Designing a nanobody against BolA

A protein surface where a helix runs beside an exposed strand poses a mixed chemical problem. The strand offers backbone hydrogen bonds that demand precise geometry, while the side chains around it mingle greasy and polar groups, and a binder must make up for the water it strips from each. Here that surface belongs to the cell division protein BolA from Oceanospirillales, and the binder is a nanobody. Every structure and binding outcome below is computed, and none is measured.

Target sequence: MSSADIQALLEKEFPGSEITIEEGYHNEIEVVSEAFEGKSAVKRQQMVYKPLTELITGGTVHAVKISALTPAEKN

Starting nanobody: EVQLVESGGGLVQPGGSLTLSCAASGFTSSINYMAWYRQAPGKKRELVAGITSDGSTKYMDSVKGRFTISRDNAKNSVYLQMNSLRAEDTAVYYCAALIVRYGPHLEAYFYWGQGTLVTVSS

Predicted structure:
Amino acid sequence: MSSADIQALLEKEFPGSEITIEEGYHNEIEVVSEAFEGKSAVKRQQMVYKPLTELITGGTVHAVKISALTPAEKN
Amino acid sequence: EVQLVESGGGLVQPGGSLTLSCAASGFTSSINYMAWYRQAPGKKRELVAGITSDGSTKYMDSVKGRFTISRDNAKNSVYLQMNSLRAEDTAVYYCAALIVRYGPHLEAYFYWGQGTLVTVSS
């Protein structure tokens, strides 16, 4: 299942993070991690996108929407 | 809506050449990455060659030295020059494009064309 593959890759890249994946026309991905503290929105989005690149270009996942938040920004 | 239209496929003898073309339409920004994939009957679709908007290229090992990918950013078109064709190059060739948008969240979309058949047969 593609959401399980996404989750496994992101858990490895962001240990201890909160990862939410909602499947649909897009795979809507939210990662909440302390690793994003002090980083721009673009940098955080790149950090989440990079480990998923092969799933996207391989045709397994054709569309993603990524949100990358610190724990403080979540609430 | 983004559309990719391939052309240039056909029947060719071993050792021959073909040029594939793909035109992208229906977008408002530069396409980050364009590529050619191929799928032979009973096989997985595989990357043949890719090119970034800044012109960096990559090729699968079996086509290096025989195939050349290029793009025309003004026309949003990508080309595959295929030389020294072999029977194993027979496949449906697909154009692909990756669009990545940054904003409040990142959106990435990978689009496929309809395919053009290349047959290499004596």

Numbering runs sequentially along each chain and follows no antibody scheme. Target residues are always labelled as BolA's, and all others belong to the nanobody, whose binding loops are called CDRs. Each round is compared with the parent sequence, meaning the best design so far.

Round 1. With Tyr102Asp/Pro104Gly/Phe110Tyr, all in CDR3, predicted binding suffers. In the parent sequence, Tyr102 lies against BolA's helical Val42, Gln45 and Gln46, and the Pro104 backbone hydrogen-bonds to BolA Gln45. Phe110 rests on BolA Thr57 and pairs its backbone with that of BolA His62. The variant cannot be placed reliably, and no single swap can be blamed.

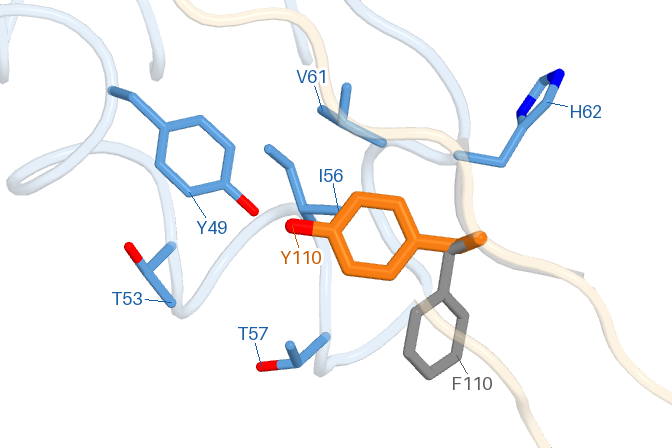
Phe110Tyr laid onto the parent's pose near BolA Ile56, Thr57 and His62, with the old side chain gray, the new one orange and target residues blue. Dashes in these pictures mark polar contacts in a single prediction; a bond that most other predictions lack is treated as absent in the text.

Round 2. Tyr102Ser, applied to this nanobody, yields a looser predicted binder. Where the ring covered three BolA helix residues, serine only grazes BolA Gln45. His105 gains a contact with BolA Ser67, which apparently does not make up for the lost cover.

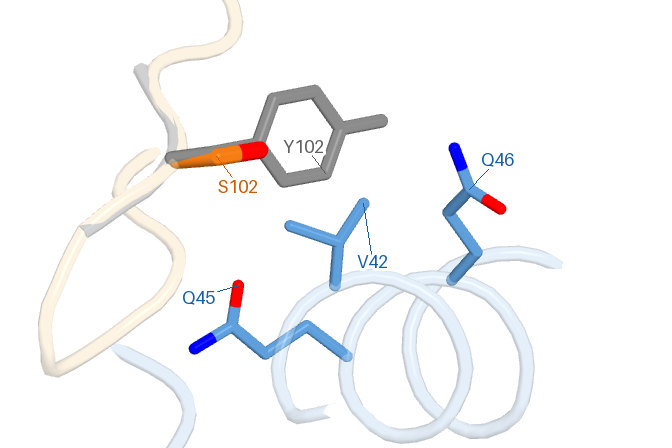
Tyr102Ser beside BolA Val42, Gln45 and Gln46.

Round 3. What Leu106Ser/Ala108Leu/Tyr109Glu does to predicted binding is weaken it greatly. In the parent sequence, this part of CDR3 pairs with the target's strand, with backbone hydrogen bonds from Leu106 to BolA Ile66 and from Ala108 to BolA Val64. The leucine nestles among BolA Gln45, Tyr49 and Ile66, while Tyr109 hydrogen-bonds to BolA His26 and touches BolA Ala63. No dependable arrangement emerges for the variant, perhaps because the pairing is disturbed.

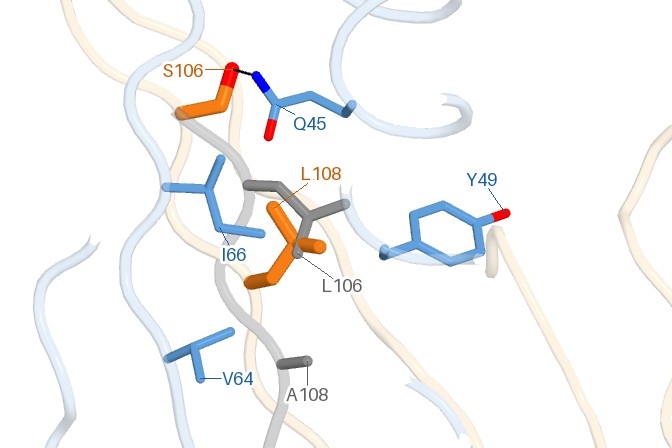
Leu106Ser and Ala108Leu with BolA Gln45, Tyr49, Val64 and Ile66.

Round 4. I'd call Tyr102Ile/Ala108Phe/Phe110Lys a heavy loser for predicted binding. The swaps remove the rings that lie on BolA Val42 and Thr57, and add bulk where the backbone meets BolA Val64. Any of these could hurt, but the modelled complex is too uncertain to say which.

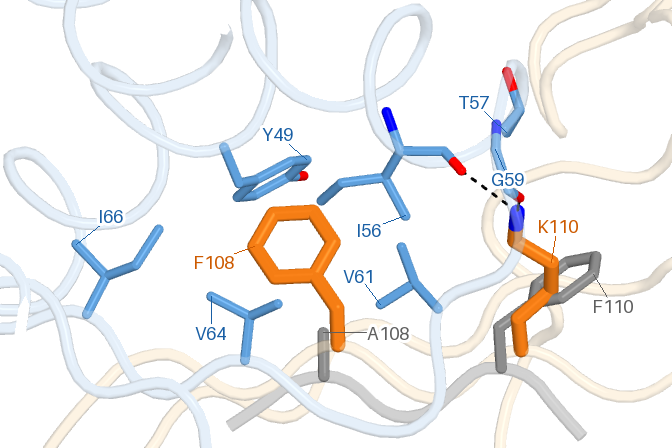
Phe110Lys and Ala108Phe near BolA Tyr49, Ile56, Thr57 and Val64.

Round 5. On the matter of Leu106Thr/Tyr109Gln, predicted binding suffers badly. Threonine is shorter and more polar than the leucine that reached BolA Tyr49 and Ile66, and glutamine lacks the ring that met BolA His26. With no trustworthy placement for the variant, lost packing is only a plausible explanation.

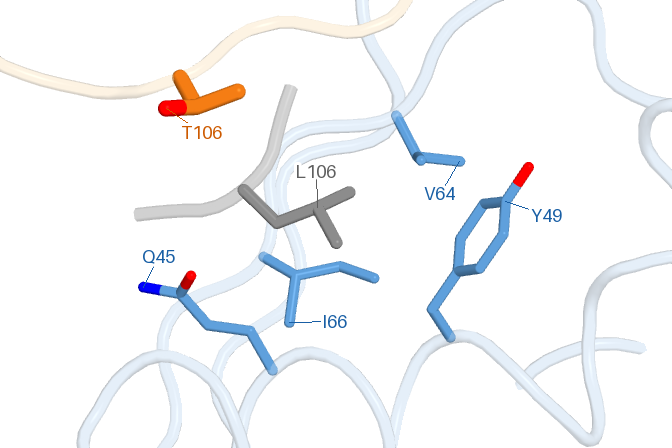
Leu106Thr laid onto the parent's pose among BolA Gln45, Tyr49, Val64 and Ile66.

Round 6. Tyr102Leu yields a binder expected to hold BolA more loosely. Leucine keeps the contact with BolA Val42 but gives up those with BolA Gln45 and Gln46. Greasiness alone seems insufficient here, and a broad ring probably suits the neighbouring glutamines better.

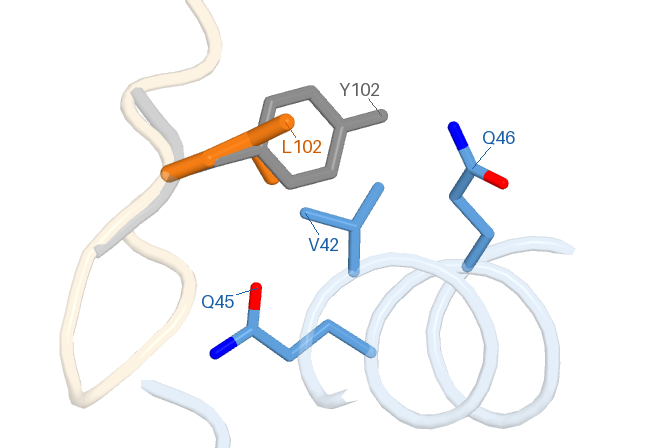
Tyr102Leu with BolA Val42, Gln45 and Gln46.

Round 7. What Gly103Thr/Tyr109Ser/Phe110Trp does to modelled binding is weaken it. Position 103 loses its backbone hydrogen bond to BolA Gln45, and Ser109 merely brushes BolA His26, His62 and Ala63. Trp110 keeps the phenylalanine's contacts, leans on BolA His62 and adds a hydrogen bond to the backbone of BolA Ile56. The losses appear to outweigh any gain, though the swaps cannot be judged separately.

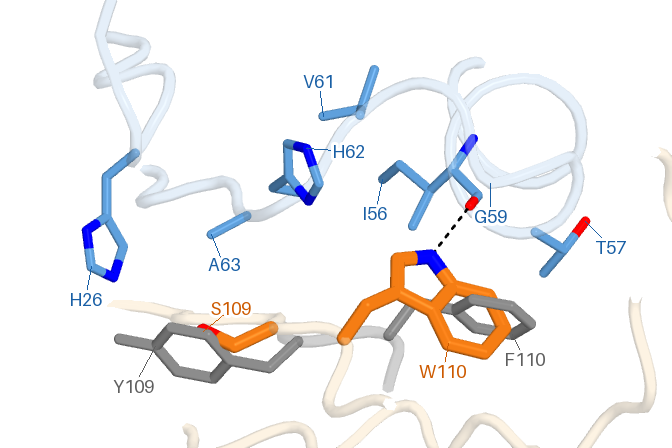
Phe110Trp and Tyr109Ser near BolA His26, Ile56, Thr57, His62 and Ala63.

Round 8. I'd call Met34Ala/Tyr102Val a loser by a wide margin for computed binding. Met34, in CDR1, has no lasting contact with the target, though it may support the nanobody's fold. Valine is probably too short to replace the tyrosine on BolA's helix. The variant has no reliable binding geometry to confirm either idea.

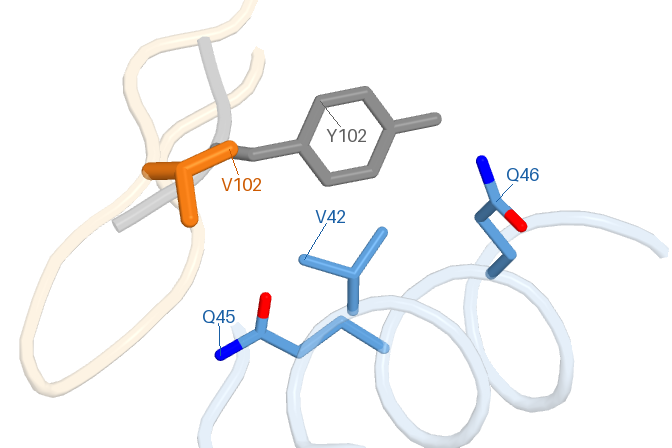
Tyr102Val beside BolA Val42, Gln45 and Gln46.

Round 9. With Ala108Lys, predicted binding suffers severely. Alanine sits where the backbone bonds to BolA Val64, and with lysine there the nanobody no longer settles convincingly on the target. A long, charged side chain likely finds too little room or water so close to the strand.

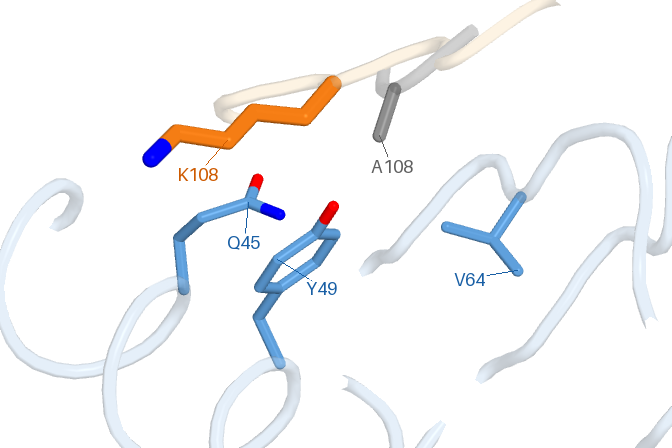
Ala108Lys near BolA Gln45, Tyr49 and Val64.

Round 10. Gly103Leu/Leu106Ile, applied to the parent sequence, yields a far looser predicted binder. Both original residues contact BolA Gln45, and the variant's contacts cannot be established. Replacing glycine may restrict the loop's turn, while isoleucine changes the shape offered to BolA Tyr49 and Ile66.

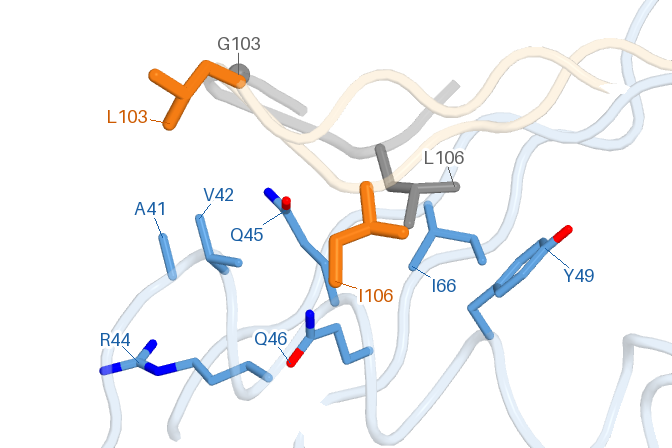
Leu106Ile and Gly103Leu laid onto the parent's pose near BolA Val42, Gln45, Tyr49 and Ile66.

Round 11. What Tyr109Arg does to predicted binding is leave it about as is. Arginine gives up the hydrogen bond and packing with BolA His26, keeps BolA Ala63 and reaches BolA Tyr25. The trade looks even, suggesting a tolerant position. The swap is not kept, so the starting design remains the parent sequence.

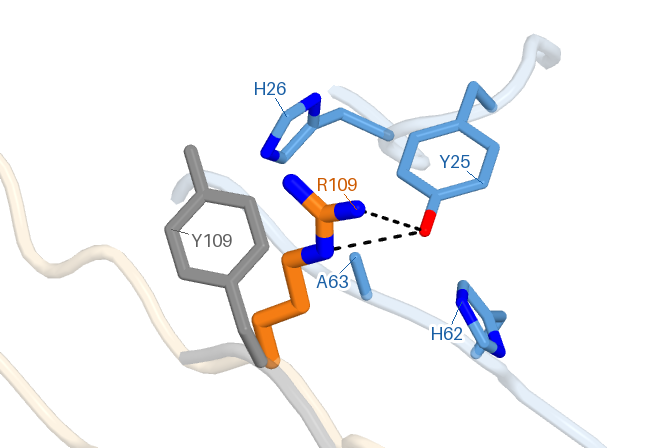
Tyr109Arg with BolA Tyr25, His26, His62 and Ala63.

Round 12. I'd call Leu98Thr a winner for predicted binding. This CDR3 leucine only skims BolA Tyr49 and Ile56, whereas threonine sits against BolA Thr57. One settled contact may be worth more than two glancing ones. Thr98 enters the parent sequence.

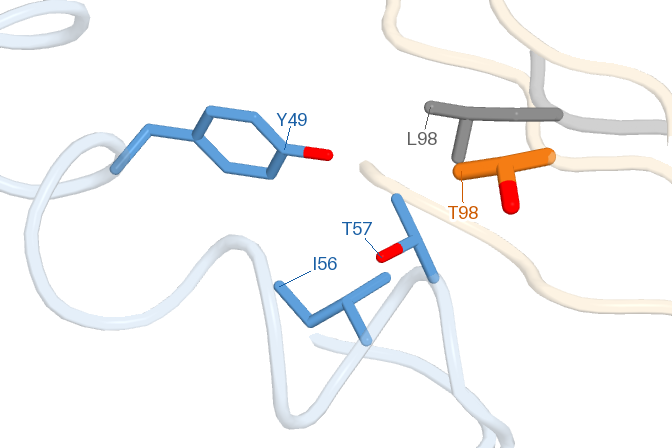
Leu98Thr near BolA Tyr49, Ile56 and Thr57.

Round 13. On the matter of Leu106Ile, computed binding suffers greatly. Leucine fits among BolA Gln45, Tyr49 and Ile66, but its isomer gives no credible placement. Since the two are similarly greasy, shape is the likely cause: isoleucine branches right beside a backbone that has to pair with the target's strand.

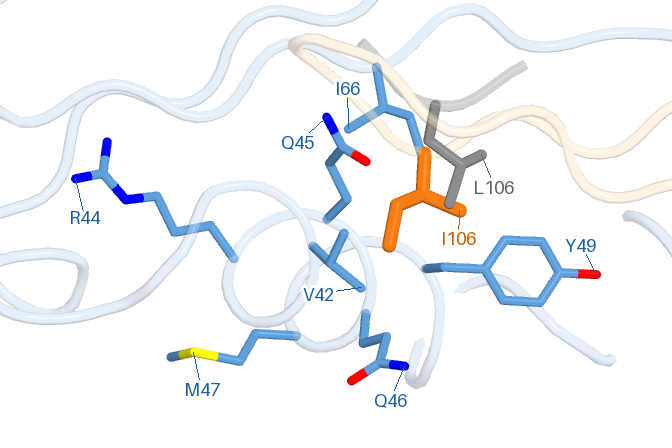
Leu106Ile laid onto the parent's pose among BolA Gln45, Tyr49 and Ile66.

Round 14. Tyr33Trp/Val100Met/Tyr109Glu yields a tighter predicted binder. Each new residue keeps its predecessor's partners: Trp33 in CDR1 lies on BolA Thr57, Met100 lies on BolA Tyr49, and Glu109 hydrogen-bonds to BolA His26 while touching BolA Ala63. The larger side chains at 33 and 100 may fill space better, but the contacts do not explain the gain. All three swaps are carried forward.

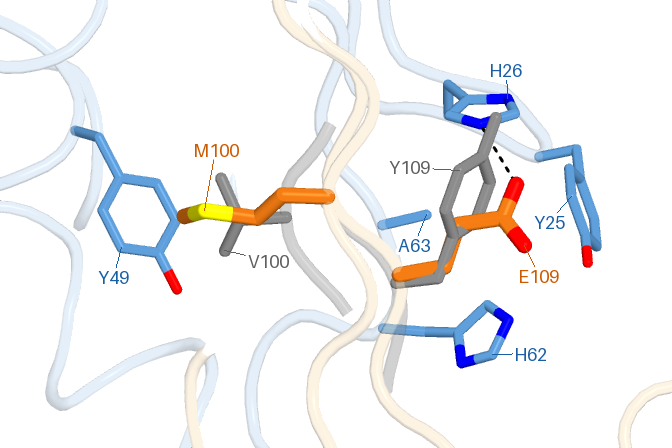
Tyr109Glu and Val100Met with BolA Tyr25, His26, Tyr49 and Ala63.

Round 15. What Asn32Asp/Thr98Ile does to predicted binding is strengthen it. Asn32, in CDR1, hardly reaches BolA Tyr49, whereas aspartate, a good acceptor for a phenolic hydroxyl, lies against that residue and hydrogen-bonds to it. Thr98 makes only light contacts in the current parent sequence, while isoleucine presses on BolA Tyr49 and Ile56. Meanwhile Glu109 moves from BolA His26 to BolA Tyr25. A closer grip around BolA Tyr49 plausibly accounts for the gain, though neither swap can claim it alone. Both are kept.

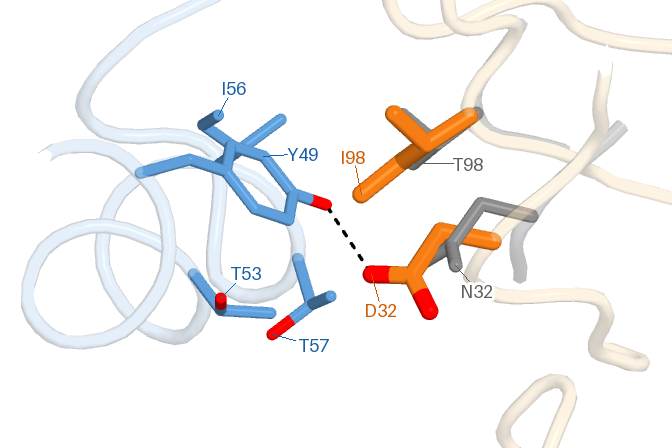
Thr98Ile and Asn32Asp near BolA Tyr49, Thr53, Ile56 and Thr57.

Round 16. I'd call Phe110Tyr a loser for modelled binding. Tyrosine keeps the backbone pairing with BolA His62 and adds hydrogen bonds to the backbone of BolA Ile56 and Thr57, while its packing shifts from BolA Ile56 and Thr57 to BolA Ile56 and His62. The new bonds may not repay the cost of taking a hydroxyl out of water and repositioning the ring. Phe110 stays.

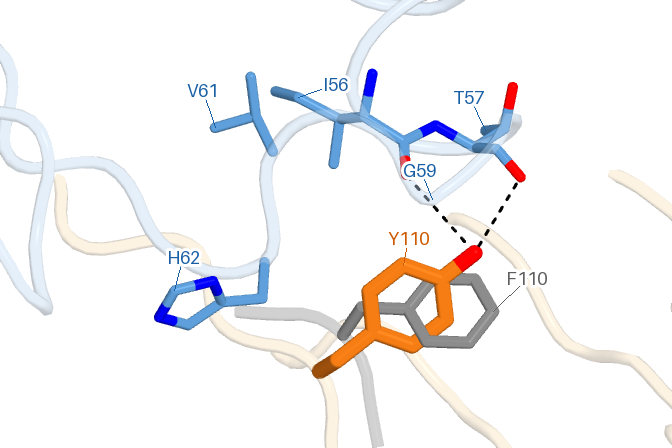
Phe110Tyr beside BolA Ile56, Thr57 and His62.

Round 17. With Leu106Ser, expected binding suffers sharply. Serine retains the backbone bond to BolA Ile66 and touches BolA Gln45, but loses the packing against BolA Tyr49 and Ile66. The nanobody shifts, so that Trp33 and the framework residue Tyr37 leave BolA Thr57 and Ile98 leaves BolA Ile56. New contacts, from Asp32 to BolA Gln46 and from Trp33 to BolA Tyr49 and Thr53, evidently fail to compensate.

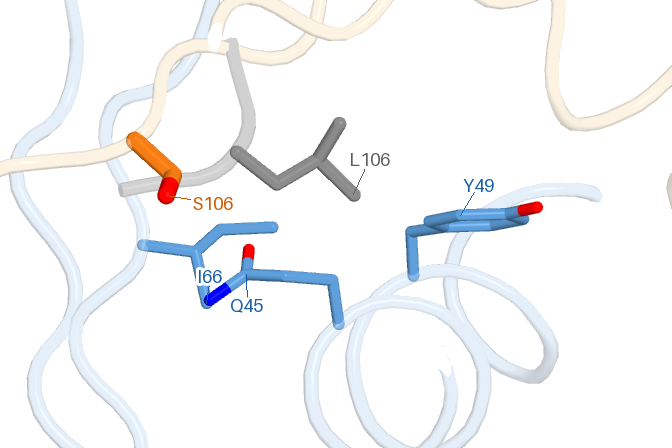
Leu106Ser with BolA Gln45, Tyr49 and Ile66.

Round 18. Leu106Asn, applied to this nanobody, yields a much looser predicted binder. Asparagine is close to leucine in size but polar, and keeps only the backbone bond to BolA Ile66. The nanobody moves again: Asp32 loses its hydrogen bond to BolA Tyr49, and Trp33 and Tyr37 part from BolA Thr57. Instead Trp33, Met100 and Trp112 meet BolA Tyr49, Gln45 and Ile56, respectively. The leucine side chain seems to hold the wider interface in register.

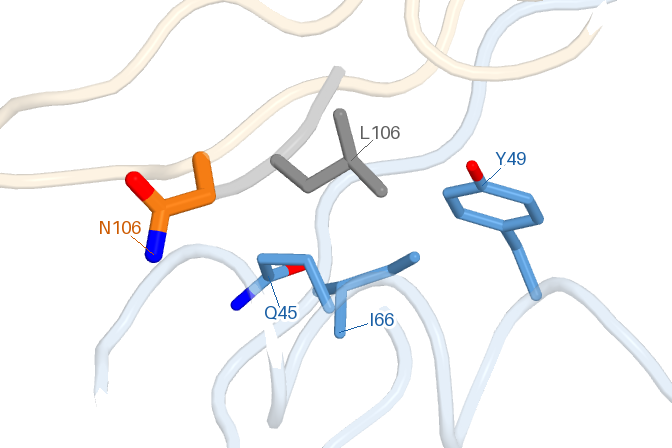
Leu106Asn with BolA Gln45, Tyr49 and Ile66.

The best design overall comes from round 15. It differs from the start by Asn32Asp/Tyr33Trp/Leu98Ile/Val100Met/Tyr109Glu and is predicted to bind far better, with a confidently modelled interface.

Final nanobody: EVQLVESGGGLVQPGGSLTLSCAASGFTSSIDWMAWYRQAPGKKRELVAGITSDGSTKYMDSVKGRFTISRDNAKNSVYLQMNSLRAEDTAVYYCAAIIMRYGPHLEAEFYWGQGTLVTVSS

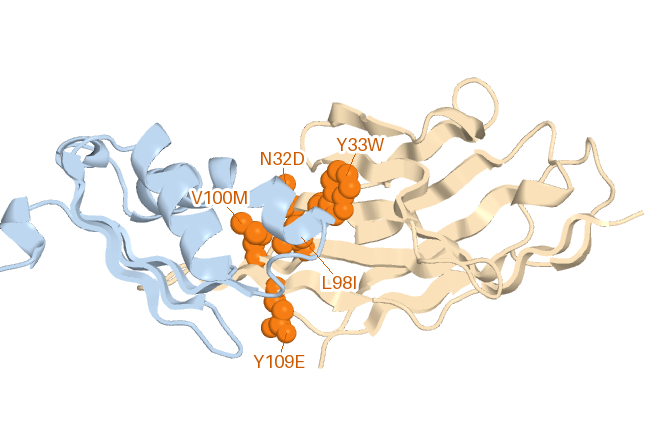
The whole final complex, with BolA pale blue, the nanobody pale orange and the side chains that differ from the start as orange spheres.

Against this target, the predictions favor a CDR3 whose backbone at positions 106, 108 and 110 pairs with BolA Ile66, Val64 and His62. They favor leucine at 106, where both shape and greasiness appear to count, a small alanine at 108 and phenylalanine at 110. Along the helix, they prefer a broad tyrosine at 102, with Gly103 and Pro104 presenting backbone to BolA Gln45, though those two were never changed alone.

The predicted gains lie around this core, mostly from swaps made together. Asp32 offers BolA Tyr49 a hydrogen bond, nonpolar Ile98 and Met100 flank that same ring, and Trp33 joins Tyr37 at BolA Thr57. Position 109 accommodates tyrosine, arginine or glutamate, all long enough to reach BolA Tyr25 or His26. The predictions argue against isoleucine or polar residues at 106, lysine at 108, smaller side chains at 102 and an added hydroxyl at 110, even though that hydroxyl brings extra hydrogen bonds.